# Antibody mutations against a DUF4936 protein

The target is a DUF4936 family protein from Sphaerotilaceae, possibly a single domain of it.

Target sequence: MELYIYYRIAESDAQAFAAELDALVPRLTARCPGLRSRWLRRPESRDGMLTIMEIHHHPDGLPAAMVRDIEDLLSSWPASRVGPRHVEAFTELPHSTHPDVHRRSCD

The site spans a helical surface rich in charged residues, an adjoining loop and a strand.

Starting antibody Fv: VH: QVQLQESGPGLVKPSETLSVTCTVSGGSVTADYVHWGWIRQPPGKGLEWIGSIYPSGRTNYNPSLKSRVTISVDTSKNQFSLKLSSVTAADTAVYYCARRYLIYDERSGPTFTRVFDHWGQGTLVTVSS VL: DIQMTQSPSTLSASVGDSVTITCRASQSIEDYLAWYQQKPGKAPKLLIYKASNLQSGVPSRFSGSGSGTEFTLTISSLQPDDFATYYCQQHYTKLLTFGQGTKLEIK

This is the structural model for those sequences.
Amino acid sequence: MELYIYYRIAESDAQAFAAELDALVPRLTARCPGLRSRWLRRPESRDGMLTIMEIHHHPDGLPAAMVRDIEDLLSSWPASRVGPRHVEAFTELPHSTHPDVHRRSCD
Amino acid sequence: QVQLQESGPGLVKPSETLSVTCTVSGGSVTADYVHWGWIRQPPGKGLEWIGSIYPSGRTNYNPSLKSRVTISVDTSKNQFSLKLSSVTAADTAVYYCARRYLIYDERSGPTFTRVFDHWGQGTLVTVSS
Amino acid sequence: DIQMTQSPSTLSASVGDSVTITCRASQSIEDYLAWYQQKPGKAPKLLIYKASNLQSGVPSRFSGSGSGTEFTLTISSLQPDDFATYYCQQHYTKLLTFGQGTKLEIK
Repeated sequence: MELYIYYRIAESDAQAFAAELDALVPRLTARCPGLRSRWLRRPESRDGMLTIMEIHHHPDGLPAAMVRDIEDLLSSWPASRVGPRHVEAFTELPHSTHPDVHRRSCD
Repeated sequence: QVQLQESGPGLVKPSETLSVTCTVSGGSVTADYVHWGWIRQPPGKGLEWIGSIYPSGRTNYNPSLKSRVTISVDTSKNQFSLKLSSVTAADTAVYYCARRYLIYDERSGPTFTRVFDHWGQGTLVTVSS
Repeated sequence: DIQMTQSPSTLSASVGDSVTITCRASQSIEDYLAWYQQKPGKAPKLLIYKASNLQSGVPSRFSGSGSGTEFTLTISSLQPDDFATYYCQQHYTKLLTFGQGTKLEIK
């Protein structure tokens, strides 16, 4: 299971957000060992706002207790966030790896 | 069972600083999943959120009060406190401390929110000369 | 910020009646709305969170609905214990706001 969490920040706060992220990562790593996290943004802003996508996954899966710990730590974060964190949970769709798929990947 | 108890001065003179302390029992002021808040209610009037404090020490304050408000935590006494400076008669109110607890509902996927699920009994602070 | 407006300000009703209290937000708060009950001389008590979720220990005669900007609290089959003041509160942003209250009085 992976978490996809989206929210908005004012475009003018992008540098402050980057600083908040640098401060957060050690705390998140300490609270949630083995958690792998990414922060993405939409390339363009809309109405002066940036959409952030925060992604969390764990090699052994995300137990409910860890999901709760992520939200406990991050529900007040970042200071630049406008509105709520929208949390979506996904699991990987089963698929097969096939040699023919690799031969066609550059078409 | 978490219990919250406010203690305050009862009477404060105009222009002075109002100070109210919330003592937490049956739990820790640094407990996981908890944020702390102050809410006030002038006599015969509605509820007004004053501010909240988070585990990081970060605070959020009502913009109308922000220049006058300080919220802090004392972990050694298991307390959190409100200071409101430069008070006037308009600051006469019952002051409540409250817990904001993280609610998780799995029934339709992960749903998270925080609400004031536990409140102290309130303490009246009167601003009068 | 987000203003919350309740109506009516005062409501008179008899035991056994059903009543509806309305809360309006100045902008969309999705479903991030809580309802509280306050009896004279007592602290507020949480009834409903996230617009429609009943808090544990709250009687099922209380129900909430709405999303966006318009929300209702319905109390069916009023009991003597239900005569109190009711507050809505948005929990959409970090800057929390309450409605001004609706006093439910015995007729």

H: and L: mark the antibody's heavy and light chains, each numbered sequentially; unprefixed residues are the target's. Every structure and binding outcome here is computed from a model, not measured. Each design is made from and compared with the reference, the best design so far.

## 1. H:Thr111

What does proline in place of H:Thr111, in CDR-H3, do?

Prediction: The effect is negative, and the start remains the reference. Proline restricts the backbone, but neither version docks reliably, so contacts offer no explanation.

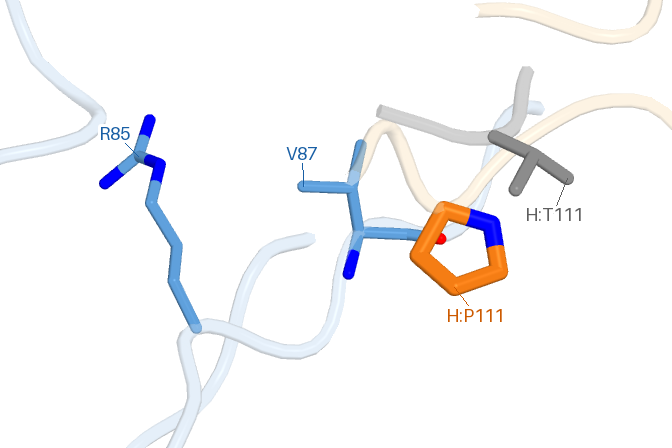
Proline in place of H:Thr111 near Arg85 and Val87, with old side chains gray, new ones orange and target residues blue. In every panel, a dashed line is a polar contact in that particular model; some don't hold up in repeat predictions, and the text doesn't count them.

## 2. H:Tyr33

How does leucine in place of H:Tyr33, in CDR-H1, fare?

Prediction: It is inferior by the score and is dropped. An aromatic ring and hydroxyl are lost, and the binding position stays uncertain.

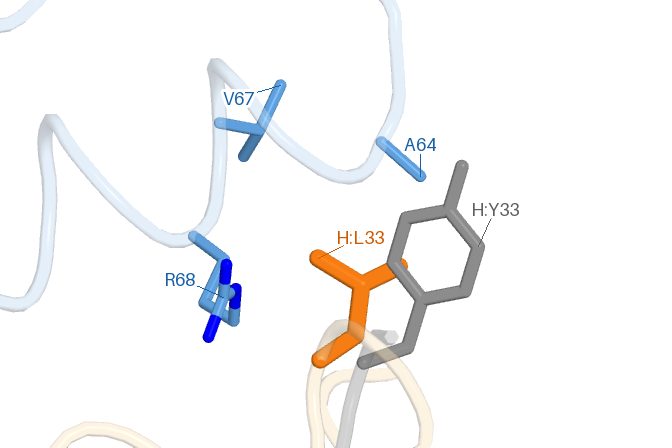
Leucine in place of H:Tyr33 near Ala64, Val67 and Arg68, with the old binder overlaid on the new pose.

## 3. H:Phe112

What about tyrosine in place of H:Phe112, in CDR-H3?

Prediction: The added hydroxyl has a negative effect and is not kept. Without a dependable pose, the cause is unclear.

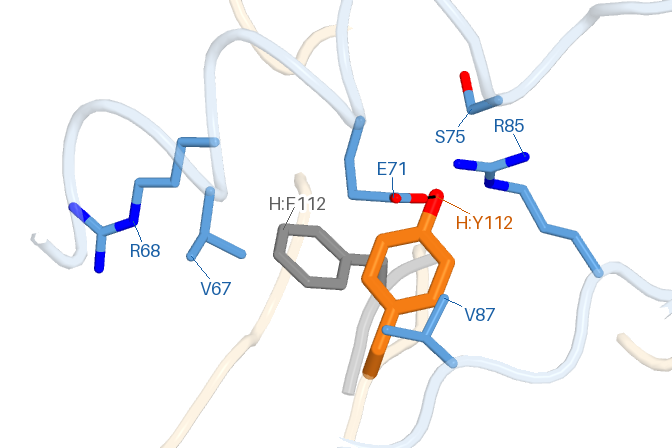
Tyrosine in place of H:Phe112 near Arg68, Glu71 and Val87.

## 4. H:Tyr33 and H:Phe112

What follows from asparagine in place of H:Tyr33 and lysine in place of H:Phe112?

Prediction: The pair scores as inferior and is discarded. Both aromatics give way to polar side chains, with no trustworthy interface to interpret.

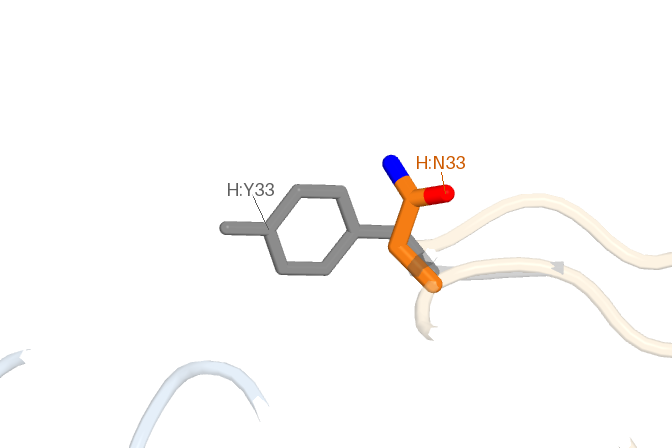
Asparagine in place of H:Tyr33, with the old binder overlaid on the new pose and no target residue close enough to draw.

## 5. H:Arg114, L:Glu30 and L:Tyr92

How do tyrosine in place of H:Arg114 (CDR-H3), aspartate in place of L:Glu30 (CDR-L1) and glycine in place of L:Tyr92 (CDR-L3) combine?

Prediction: Their joint effect is negative, so the reference stands. Docking remains unresolved, and no single mutation can be blamed.

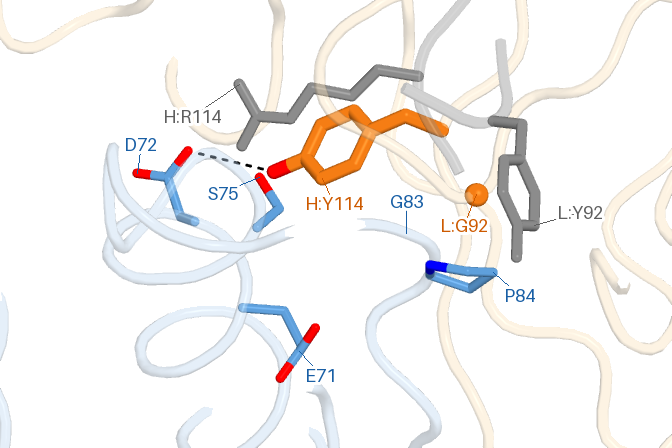
Tyrosine in place of H:Arg114 and glycine in place of L:Tyr92 near Glu71, Ser75 and Pro84.

## 6. H:Tyr33, H:Glu106 and H:Arg114

What comes of lysine in place of H:Tyr33 with, in CDR-H3, phenylalanine in place of H:Glu106 and serine in place of H:Arg114?

Prediction: This design is inferior to the start and is set aside. It has no settled pose to show why.

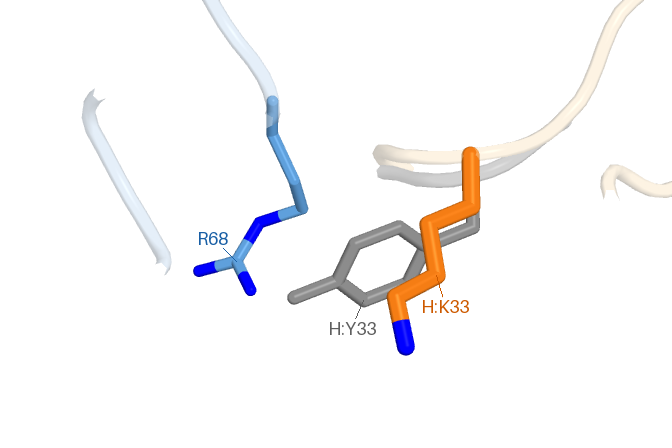
Lysine in place of H:Tyr33 near Arg68, with the old binder overlaid on the new pose.

## 7. H:Asp32

What does arginine in place of H:Asp32, in CDR-H1, do?

Prediction: The effect is positive, making this the reference. A credible pose appears, with H:Arg32 forming a salt bridge to helical Asp69 and lying against Arg31. Aspartate would probably be repelled by Asp69, and the new attraction seems to outweigh the like charge of Arg31.

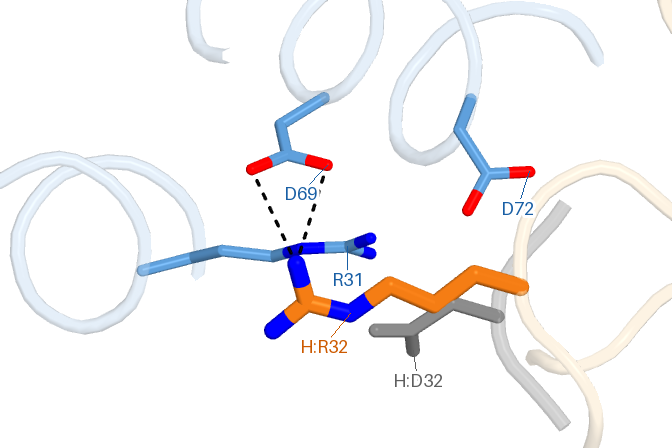
Arginine in place of H:Asp32 near Arg31, Asp69 and Asp72.

## 8. H:Pro110 and L:Lys94

How do isoleucine in place of H:Pro110 (CDR-H3) and arginine in place of L:Lys94 (CDR-L3) fare?

Prediction: Superior by the score, both are carried forward. Isoleucine keeps proline's hydrophobic contacts with Val87 and Ala89 and adds Val67, while H:Tyr33 meets Asp69. Lysine hydrogen-bonded to the Pro78 backbone; arginine also reaches those of Ser76, Ala79 and Arg81, despite the latter's charge. Its branched tip plausibly suits this loop's carbonyls, though either mutation could supply the gain.

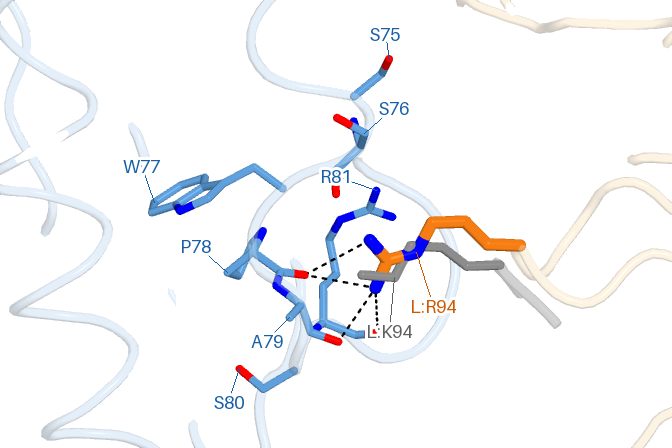
Arginine in place of L:Lys94 beside the loop from Ser75 to Arg81.

## 9. H:Tyr54 and H:Leu102

What happens with tryptophan in place of H:Tyr54 (CDR-H2) and phenylalanine in place of H:Leu102 (CDR-H3)?

Prediction: The effect is negative, and neither is kept. Tryptophan retains the Ser76 contact and adds a hydrogen bond there, and L:Arg94 rests against Ala79. Phenylalanine keeps Glu71 but trades Asp72 for Arg68, while H:Tyr33 loses its packing on Asp69 and H:Phe112 on Arg68. The larger rings may disturb the fit along the helix.

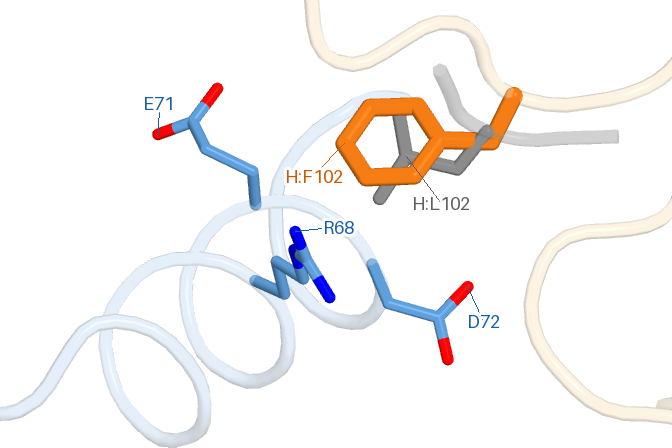
Phenylalanine in place of H:Leu102 near Arg68, Glu71 and Asp72.

## 10. H:Asn60

What about tyrosine in place of H:Asn60, in CDR-H2?

Prediction: A positive effect makes this the reference. Asparagine had no lasting contact, whereas the longer tyrosine hydrogen-bonds to the Ser76 backbone. H:Ser56 and H:Arg58 also engage Ser76, and H:Tyr54 meets Ser75, although L:Arg94 loses its Ala79 bond. The added reach seems to seat CDR-H2 more closely.

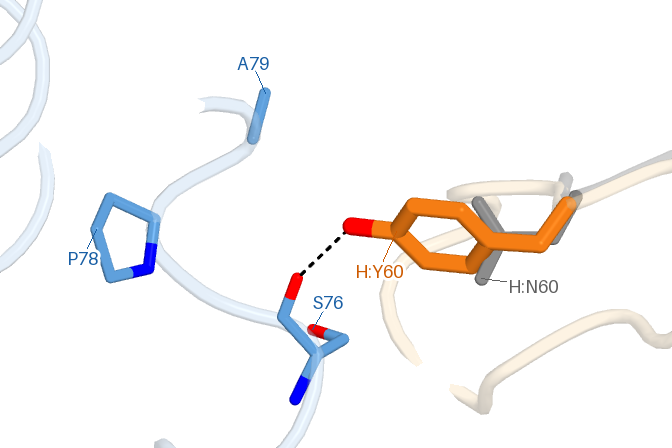
Tyrosine in place of H:Asn60 near Ser76, Pro78 and Ala79.

## 11. H:Tyr101, H:Arg107 and H:Thr111

Within CDR-H3, how do arginine in place of H:Tyr101, glutamate in place of H:Arg107 and proline in place of H:Thr111 combine?

Prediction: The design is superior and becomes the reference. Proline nestles against Glu71 and Val87, where threonine had no stable contact, and glutamate newly grazes Ala64. H:Arg101 gives up tyrosine's hydrogen bond to Arg68, H:Tyr104 leaves Ala64, and H:Ile110 leaves Met1 and Val67. Proline was unfavorable alone in design 1, so any benefit probably depends on the pose or accompanying mutations.

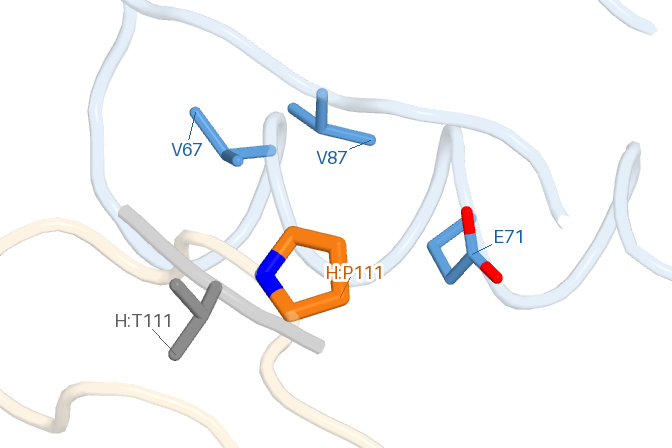
Proline in place of H:Thr111 near Val67, Glu71 and Val87.

## 12. H:Ser56, H:Leu102 and L:Tyr92

What follows from threonine in place of H:Ser56 (CDR-H2), methionine in place of H:Leu102 and arginine in place of L:Tyr92?

Prediction: The effect is strongly negative, and the reference holds. The pose becomes unreliable. Serine had hydrogen-bonded to Ser76, leucine had touched Glu71, and tyrosine had covered Gly83 and Pro84. That uncharged patch may suit a ring better than arginine, but the mutations are not separated.

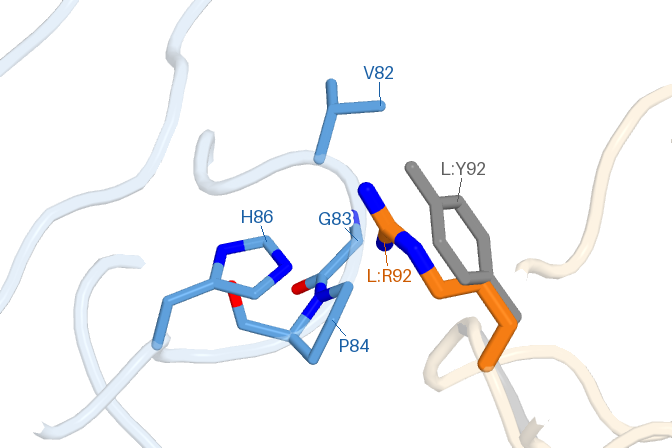
Arginine in place of L:Tyr92 near Gly83, Pro84 and His86, with the variant overlaid on the earlier pose.

## 13. H:Arg114

What does serine in place of H:Arg114 do alone?

Prediction: The effect is about neutral, leaving the reference unchanged. Serine loses arginine's hydrogen bond to Ser75, which suggests that bond contributes little.

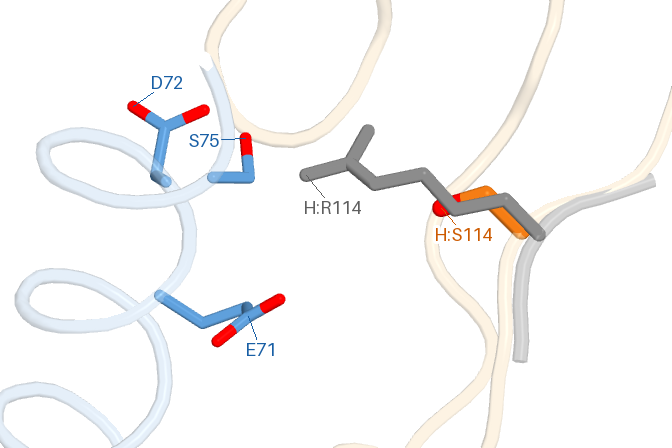
Serine in place of H:Arg114 near Glu71, Asp72 and Ser75.

## 14. H:Tyr104, H:Pro111 and L:Arg94

How do leucine in place of H:Tyr104 (CDR-H3), alanine in place of H:Pro111 and leucine in place of L:Arg94 fare?

Prediction: They are far inferior by the score and are dropped. Docking turns uncertain. Tyrosine had lain against Arg68 and proline against Glu71 and Val87, and leucine's side chain cannot reproduce arginine's bonds to the Ser76, Pro78 and Arg81 backbone. Any of these losses may contribute.

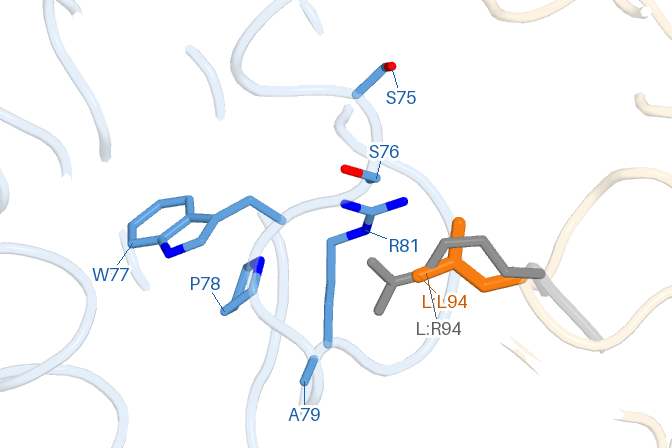
Leucine in place of L:Arg94 near Ser76, Pro78 and Arg81.

## 15. H:Tyr60 and H:Glu106

What comes of serine in place of H:Tyr60 and glutamine in place of H:Glu106?

Prediction: A large negative effect keeps the reference in place. H:Ser60 and H:Ser56 lack the earlier bonds to Ser76, L:Arg94 stops packing on Arg81, and glutamine loses glutamate's faint contact with Ala64 and Arg68. H:His35 gains a bond to Ser75. Given design 10, the shortened side chain at H:60 is the likelier cause.

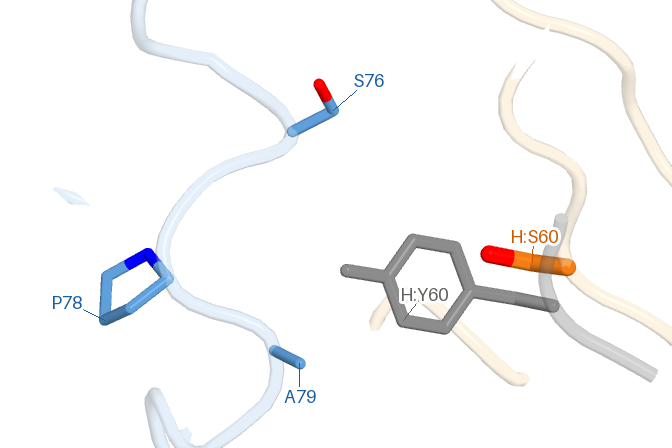
Serine in place of H:Tyr60 near Ser76, Pro78 and Ala79.

## 16. H:Gly109 and L:Thr93

What happens with leucine in place of H:Gly109 (CDR-H3) and proline in place of L:Thr93 (CDR-L3)?

Prediction: The pair is markedly inferior and is discarded. No dependable pose survives. Glycine only brushed Ala64, Val67 and Arg68, and threonine Gly83, so crowding or altered loop shape seems likelier than lost contacts.

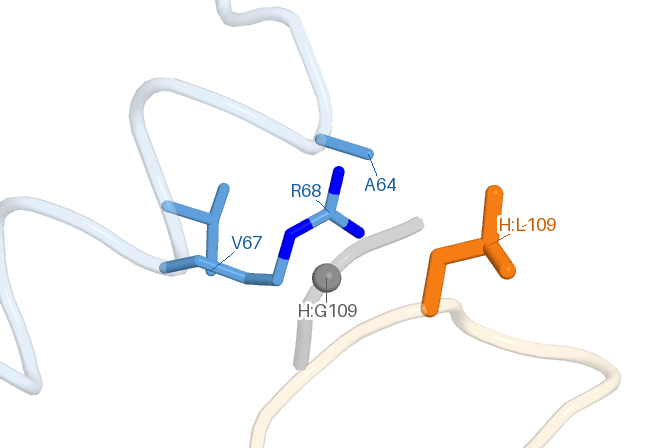
Leucine in place of H:Gly109 near Ala64, Val67 and Arg68.

## 17. H:Arg32 and L:Thr93

What about leucine in place of H:Arg32 and valine in place of L:Thr93?

Prediction: The effect is sharply negative, and neither is retained. Leucine touches Asp72 but forfeits the Asp69 salt bridge and Arg31 contact. Valine skims Gly83 as threonine did, L:Tyr92 leaves Gly83, and H:His35 bonds to Ser75. Design 7 points to the lost salt bridge as the probable cause.

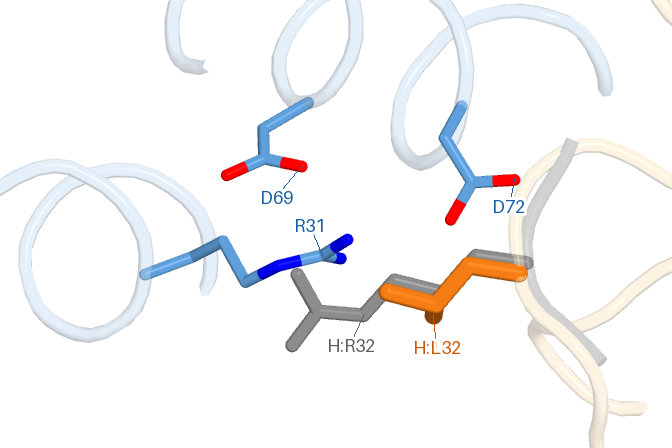
Leucine in place of H:Arg32 near Arg31, Asp69 and Asp72.

## What the predictions favor

Design 11 is best overall, far superior to the start by the score, with a confidently modelled interface. It carries H:Arg32, H:Tyr60, H:Arg101, H:Glu107, H:Ile110, H:Pro111 and L:Arg94.

Final sequence: VH: QVQLQESGPGLVKPSETLSVTCTVSGGSVTARYVHWGWIRQPPGKGLEWIGSIYPSGRTYYNPSLKSRVTISVDTSKNQFSLKLSSVTAADTAVYYCARRRLIYDEESGIPFTRVFDHWGQGTLVTVSS VL: DIQMTQSPSTLSASVGDSVTITCRASQSIEDYLAWYQQKPGKAPKLLIYKASNLQSGVPSRFSGSGSGTEFTLTISSLQPDDFATYYCQQHYTRLLTFGQGTKLEIK

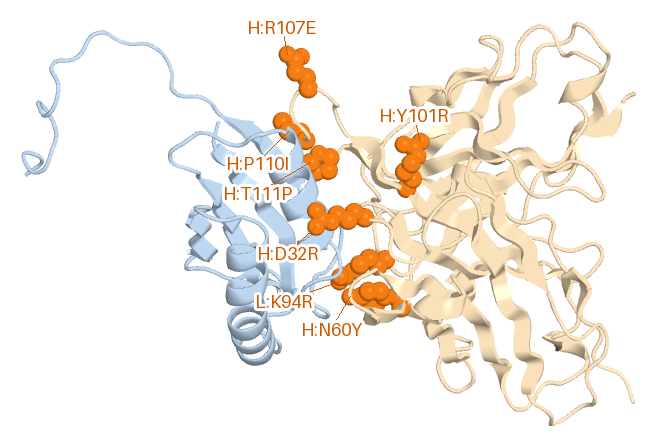
The final complex, with the target pale blue, the binder pale orange and side chains that differ from the start as orange spheres.

The predictions most clearly favor a long, positive side chain at H:32 facing Asp69 and a far-reaching hydrogen-bond donor at H:60 for the Ser76 backbone. Both improve predicted binding as single mutations.

Other preferences rest on combined mutations or modelled contacts. The loop from Ser76 to Arg81 suits donors such as L:Arg94, H:Ser56 and H:Arg58, which also pairs with Glu20. Val87 and Ala89 take the nonpolar H:Pro111 and H:Ile110. Along the helix, H:Tyr33 packs on Arg68 and hydrogen-bonds to Asp69 and Asp72, while H:Tyr104 meets Arg68 and H:Leu102 meets Glu71. L:Tyr32 and L:Tyr92 cover Pro84, and L:Glu30 bonds to His86. H:114 tolerates serine.

The predictions discourage aspartate at H:32, short side chains at H:60 and replacing H:Tyr33. Less certainly, they argue against leucine at H:32 or L:94, larger rings at H:54 and H:102, bulk at H:109, and losing the ring at L:92.